Engineer: What is the starting design, and how does it sit?

The target, acyl carrier protein from Holospora: MGIDHSNSSVSLETKKKSVDEVFREISEILSQSVAHGKEITMESSITGTFGADSLDQIELVMDLERKFGCKISDEDISKLGTVGEIVELIMRLSSCEEKV

The antibody Fv: VH: EVQLQESGAELVRPGTSVKMSCKAAGYTLKNAVIGWVKQRPGHGLEWIGDIIPIYGITNYNEKFKGKATLTADTSSSTAYMQLSSLTSEDSALYYCARRDYPSESYKEYWGQGTLVTVSA VL: DIVMTQSPASLSASVGETVTITCRASENIDDYLTWYQQKQGKSPQLLVYNAATLAEGVPSRFSGSGSGTQFSLKINSLQPEDFGSYYCQHSKSVPPTFGTGTKLEIK

Predicted starting complex, target first:
């Protein structure tokens, strides 16, 4: 907790998160919000498997942006249906070299 | 249980390319990440890269960018690695490994390895 | 890149002994650490993931511990089938590098 995330460039330095870390961080967010104890796999559907409503999805996007230090466009949000699609999005955004 | 079948040994000349395969017969790639690992005698294990086959997302070790190209064909449940501009330093045993990502328990499967010998 | 250093590089021990192999990361990797066993002539096999979680089918005589930069794999009551090489690997970032390896010989 000691790192001030308002100084966003520090957490985004040079290292691209691995698939393992991305999947685990997404799973932790989901287990604390919409998964309700259900097993989480790449195929799990946010609305179908977990039954997330529109508010749940908005909160999920906010949690993802905070956790990964990224901005998720409305276009990208509309295409997110499964955990695997979220992993793909984060891996793609994490590779953007947005650090200075 | 899932068995990854890698393509057979290759004896090739320097400067050429080789493409090897890794097939998960009877299983889809939908939950999987396929990684590729190089092992030379006495040199341990080197991670080359991985691919998320359903999305075609690749990650490479910087040492292997330009050397290795990872692709996948989800309809045949097969991942591929191509090595280009081969030198003697590329002579090695190459493994593919599949990790499936259920949140409670990871499972991981390794192929038997593809031996590449680069000989003048 | 994060450098993973294992100790010892090689080790001989008798059946029934307890051994400990260590892995040090050059920077914090939290608990994103995996242990593999590779028997002679075979592919690596998953032993431990997330630093301390035993993979399915792995005997309870194996245990992983550590977080941050210091990690250990302990093998209690060493058996003949434990002969081989052991590797750690981090998965905190790309590239997820392997440790230098530890060769375990059974006397």

Analyst: The structures and each variant's change in binding are computed predictions, not measurements. Numbering is sequential along each chain. Antibody residues are marked HC (heavy chain) or LC (light chain); the rest are the target's.

HC Tyr101 lies against Val19, Asp20, Phe23 and Met42, and HC Arg99 forms a salt bridge with Asp20. HC CDR2 covers the helix bearing Glu85 and Glu88, while the LC loops meet Lys15, Lys16, Glu21 and Arg24.

Engineer: What does LC serine 93 to glycine do?

Analyst: It is predicted to improve binding. The serine in this CDR3 position rests against Lys15, whereas glycine hydrogen-bonds to Glu21 through its backbone, perhaps helped by its flexibility. This mutant becomes the template for further mutations.

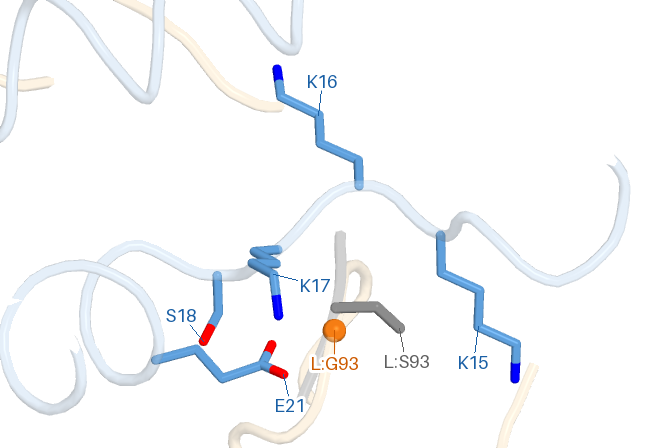
LC serine 93 to glycine near Lys15 and Glu21, with the old side chain gray, the new orange and target residues blue. In every panel, a dashed line is a polar contact in that particular model; some don't hold up in repeat predictions, and the text doesn't count them.

Engineer: And HC tyrosine 55 to phenylalanine with HC isoleucine 57 to histidine?

Analyst: Predicted binding is stronger, so both stay. HC Phe55 still covers Gly84, Glu85 and Glu88, though the hydrogen bond to the Glu85 backbone goes. HC His57 keeps isoleucine's contacts with Glu88 and Met91 and adds Arg92. That wider reach may help, but the two effects cannot be separated.

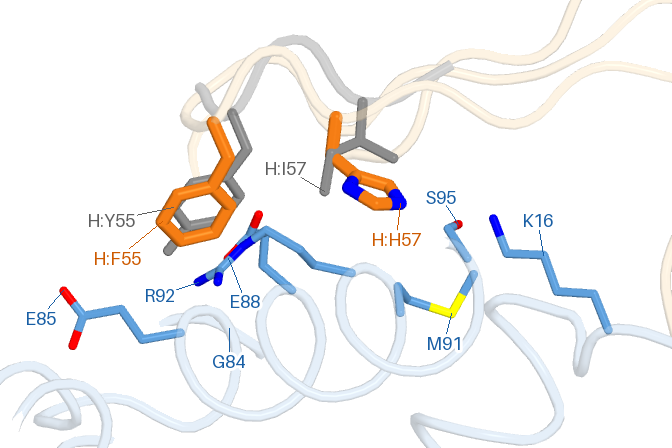
HC tyrosine 55 to phenylalanine and isoleucine 57 to histidine, beside Glu85, Glu88, Met91 and Arg92.

Engineer: What about HC serine 103 to leucine, HC glutamate 104 to arginine and LC lysine 92 to leucine?

Analyst: Together they are predicted to impair binding, and the template stands. In CDR3, HC Leu103 reaches Ser27 but keeps only the backbone pairing of serine's bonds to Ile40. HC Arg104 removes a like charge near Glu39 without finding a stable partner. LC Leu92 touches Glu21 but cannot form lysine's salt bridge. Either lost bond could matter.

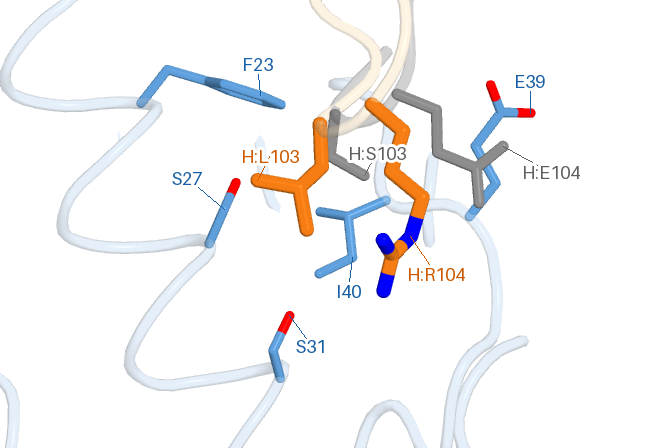
HC serine 103 to leucine and glutamate 104 to arginine, near Ser27, Glu39 and Ile40.

Engineer: Take HC aspartate 50 to glutamate, HC phenylalanine 55 to isoleucine and LC lysine 92 to aspartate.

Analyst: Predicted binding is far weaker, so none is kept. HC Glu50 makes fuller contact with Val19, but HC Ile55 loses Glu85. LC Asp92 pairs with Lys15 while putting a negative charge beside Glu21, lysine's former partner. That repulsion is a plausible cause, though it is not isolated.

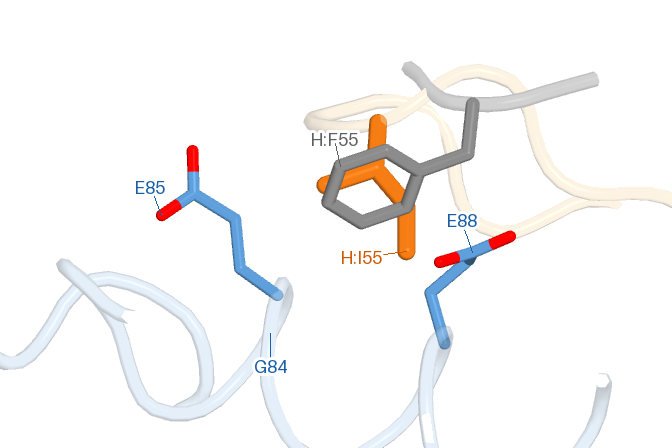
HC phenylalanine 55 to isoleucine, beside Gly84, Glu85 and Glu88.

Engineer: What does HC glutamate 104 to arginine do alone?

Analyst: Predicted binding is essentially unchanged, and the template stays. Arginine replaces the like charge near Glu39, lies against that residue and hydrogen-bonds to the Gly37 backbone. The contacts look better, yet bring no clear gain.

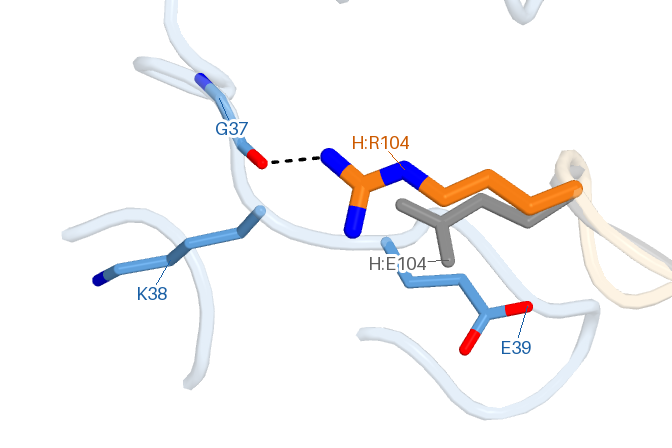
HC glutamate 104 to arginine, by Gly37, Lys38 and Glu39.

Engineer: And HC tyrosine 101 to phenylalanine with HC serine 103 to leucine?

Analyst: This pair is predicted to impair binding and is dropped. HC Phe101 lacks the hydroxyl to bond with Asp20 and also loses Met42. HC Leu103 again gives up one hydrogen bond to Ile40. HC Tyr106 picks up Asp20, apparently without compensating.

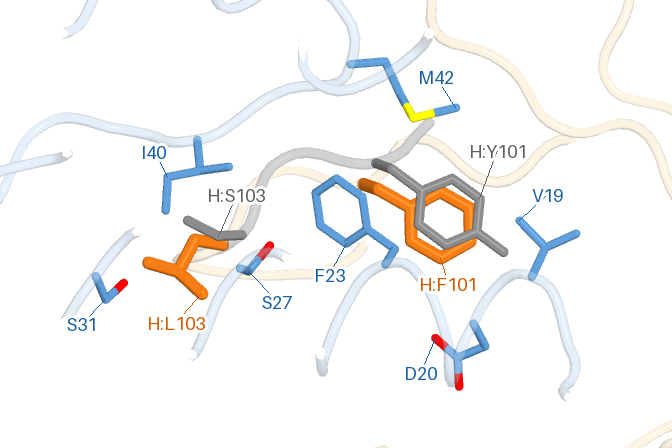
HC tyrosine 101 to phenylalanine and serine 103 to leucine, among Asp20, Phe23, Ile40 and Met42.

Engineer: Suppose we combine HC proline 102 to serine, serine 103 to leucine and glutamate 104 to arginine.

Analyst: Predicted binding is stronger, making this the template. Where proline only rests on Glu39, HC Ser102 hydrogen-bonds to it. HC Leu103 keeps the backbone pairing with Ile40, and HC Arg104 bonds to both Gly37 and Glu39. Removing proline may let the loop accommodate the other two mutations, though none can be credited individually.

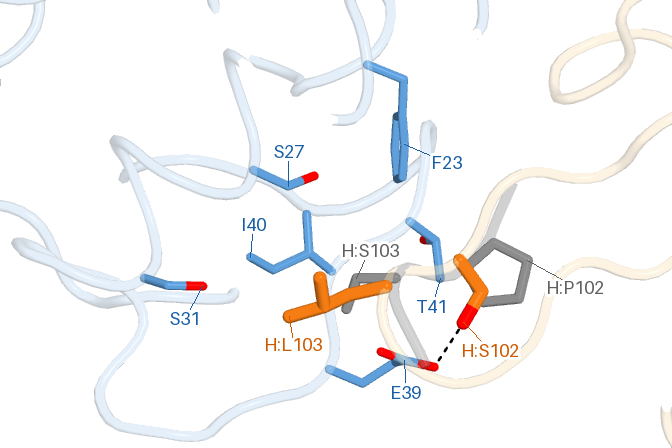
HC proline 102 to serine and serine 103 to leucine, near Phe23, Glu39 and Ile40.

Engineer: What if HC serine 102 then goes to glycine?

Analyst: That is predicted to improve binding, and it carries forward. Serine's bond to Glu39 disappears, and glycine only grazes the target. However, HC Ser105 now bonds to Glu39 through both backbone and side chain. Glycine probably helps by letting its neighbors settle.

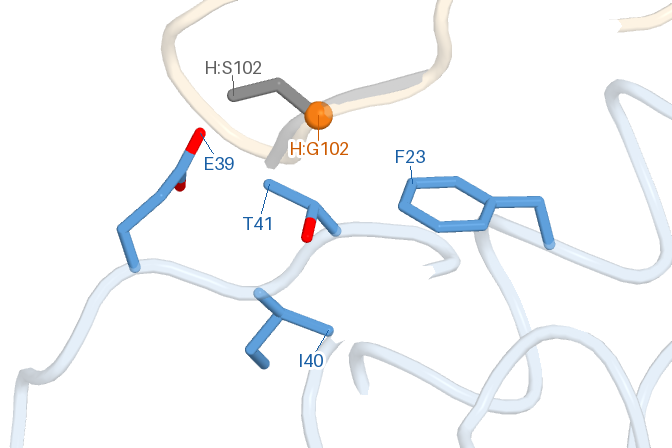
HC serine 102 to glycine, facing Phe23, Glu39, Ile40 and Thr41.

Engineer: How does LC glutamate 27 to tyrosine fare?

Analyst: It leaves predicted binding about level and is not adopted. This CDR1 position loses its salt bridge with Lys15, and tyrosine makes no lasting contact, so the bridge seems dispensable.

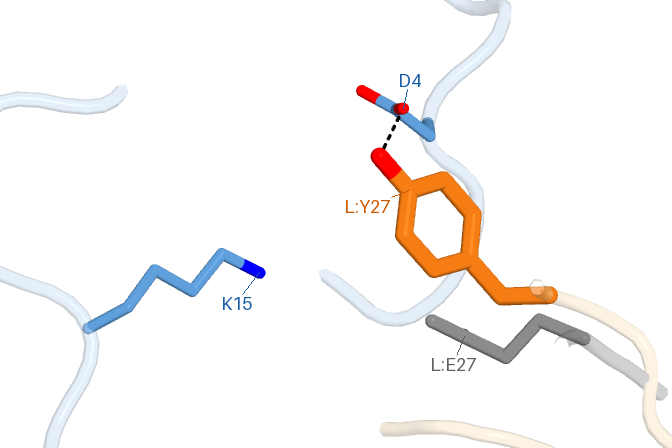
LC glutamate 27 to tyrosine, with Asp4 and Lys15.

Engineer: And HC tyrosine 101 to arginine?

Analyst: Predicted binding is weaker, so tyrosine remains. Arginine forms a salt bridge with Asp20 and still touches Phe23, but loses Val19 and Met42 and brings positive charge near Arg24. Tyrosine likely suits this mixed patch because it combines a nonpolar ring with an uncharged hydrogen-bond donor.

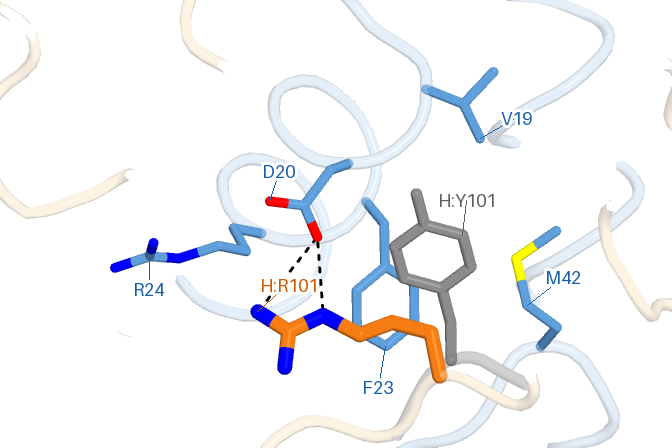
HC tyrosine 101 to arginine, among Val19, Asp20, Phe23, Arg24 and Met42.

Engineer: What about HC arginine 104 to tyrosine?

Analyst: Predicted binding holds steady, and arginine stays. Tyrosine loses the Gly37 bond but still lies against Glu39 and bonds to it through the backbone. Positive charge appears unnecessary here.

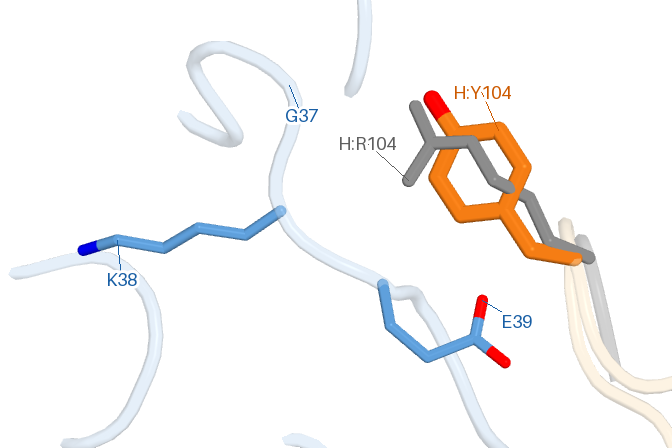
HC arginine 104 to tyrosine, by Gly37, Lys38 and Glu39.

Engineer: Consider HC histidine 57 to tyrosine with HC threonine 58 to glutamine.

Analyst: There is no clear change in predicted binding, so neither is retained. HC Tyr57 keeps Glu88 and Met91, loses Arg92 and hydrogen-bonds to Lys16, possibly an even trade. HC Gln58 loses threonine's faint contact with Lys16.

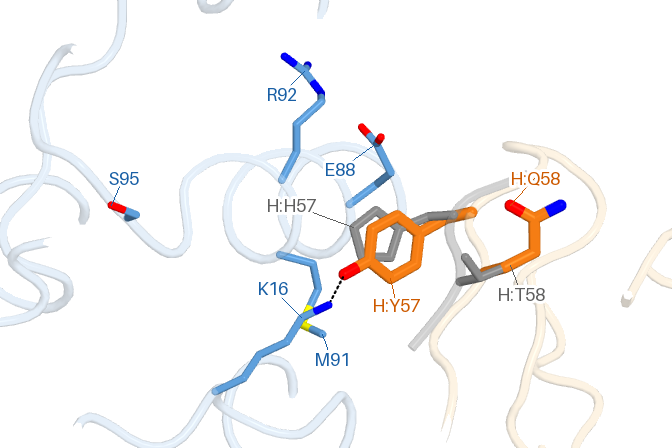
HC histidine 57 to tyrosine and threonine 58 to glutamine, near Lys16, Glu88, Met91 and Arg92.

Engineer: And HC phenylalanine 55 to arginine with HC leucine 103 to valine?

Analyst: The mutant is predicted to improve binding and becomes the template. HC Arg55 leaves Gly84 but forms a salt bridge with Glu88 and bonds to the Glu85 backbone, despite approaching the positive Arg92. Nearby, HC Ile52 and HC Ile54 gain contacts on that helix. The smaller HC Val103 keeps leucine's backbone bonds to Glu39 and Ile40 and adds contact with Phe23. Either mutation could account for the gain.

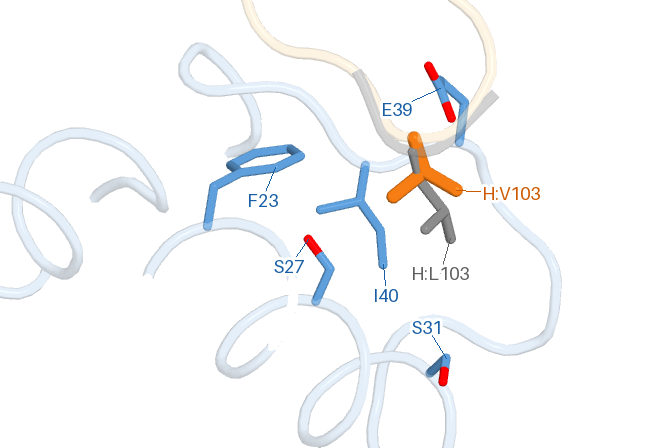
HC leucine 103 to valine, near Phe23, Glu39 and Ile40.

Engineer: What happens with LC aspartate 31 to isoleucine?

Analyst: Predicted binding barely moves, and the template is unchanged. Isoleucine rests against Arg24 in place of a salt bridge, and LC Asn50 loses its bond to Arg24 too. The contacts don't explain why this costs so little.

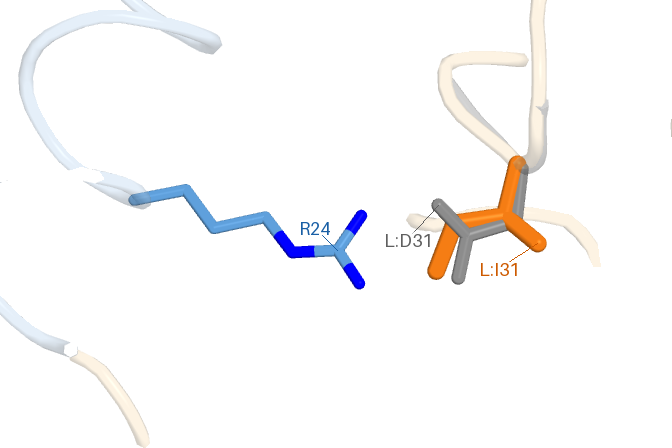
LC aspartate 31 to isoleucine, beside Arg24.

Engineer: And HC asparagine 59 to glutamate with LC tyrosine 32 to aspartate?

Analyst: Predicted binding is much the same, so both are left out. HC Glu59 turns a hydrogen bond with Lys16 into a salt bridge and touches Met91. LC Asp32 pairs with Arg24, but sits near the negative Glu21 and loses tyrosine's packing across Asp20, Glu21 and Arg24. Gains and losses may cancel.

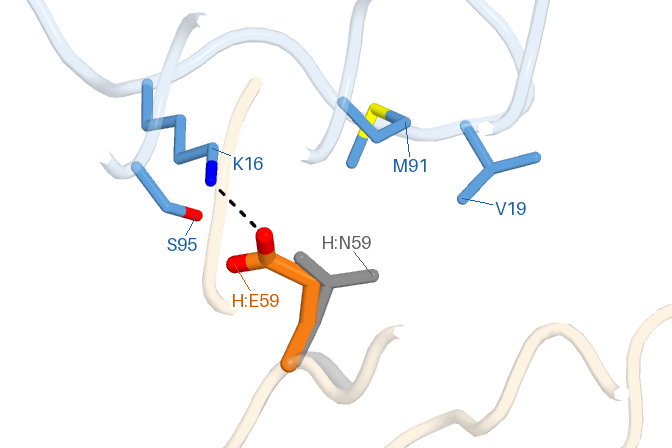
HC asparagine 59 to glutamate, near Lys16 and Met91.

Engineer: Which design comes out best overall?

Analyst: The current template, whose predicted binding is far stronger than the starting design's, with a confidently modelled interface. It carries HC Arg55, HC His57, HC Gly102, HC Val103, HC Arg104 and LC Gly93.

Its sequence: VH: EVQLQESGAELVRPGTSVKMSCKAAGYTLKNAVIGWVKQRPGHGLEWIGDIIPIRGHTNYNEKFKGKATLTADTSSSTAYMQLSSLTSEDSALYYCARRDYGVRSYKEYWGQGTLVTVSA VL: DIVMTQSPASLSASVGETVTITCRASENIDDYLTWYQQKQGKSPQLLVYNAATLAEGVPSRFSGSGSGTQFSLKINSLQPEDFGSYYCQHSKGVPPTFGTGTKLEIK

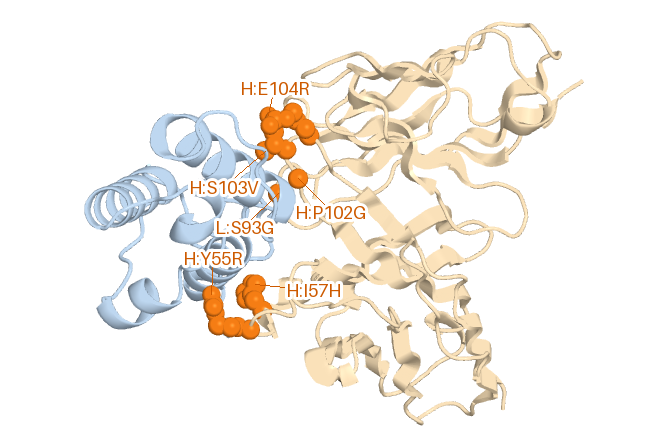
The final complex, with the target pale blue, the antibody pale orange and side chains that differ from the start as orange spheres.

Engineer: So what does this target want from a binder?

Analyst: The predictions favor tyrosine at HC 101, bridging Asp20 and the nonpolar patch around Phe23, with HC Arg99 also holding Asp20. They favor glycines at HC 102 and LC 93, probably for flexibility, and backbone bonds from HC CDR3 to Glu39 and Ile40.

With less certainty, because these changed in groups, they favor compact valine at HC 103, arginine at HC 55 against Glu88, a ring at HC 57 over Met91, and lysine at LC 92 facing Glu21. HC 104, LC 27 and LC 31 tolerate the alternatives tried.

They argue against replacing HC Tyr101 or LC Lys92, and against adding a salt bridge that sacrifices packing or puts like charges together, which never yields a predicted gain at HC 101, LC 92 or LC 32.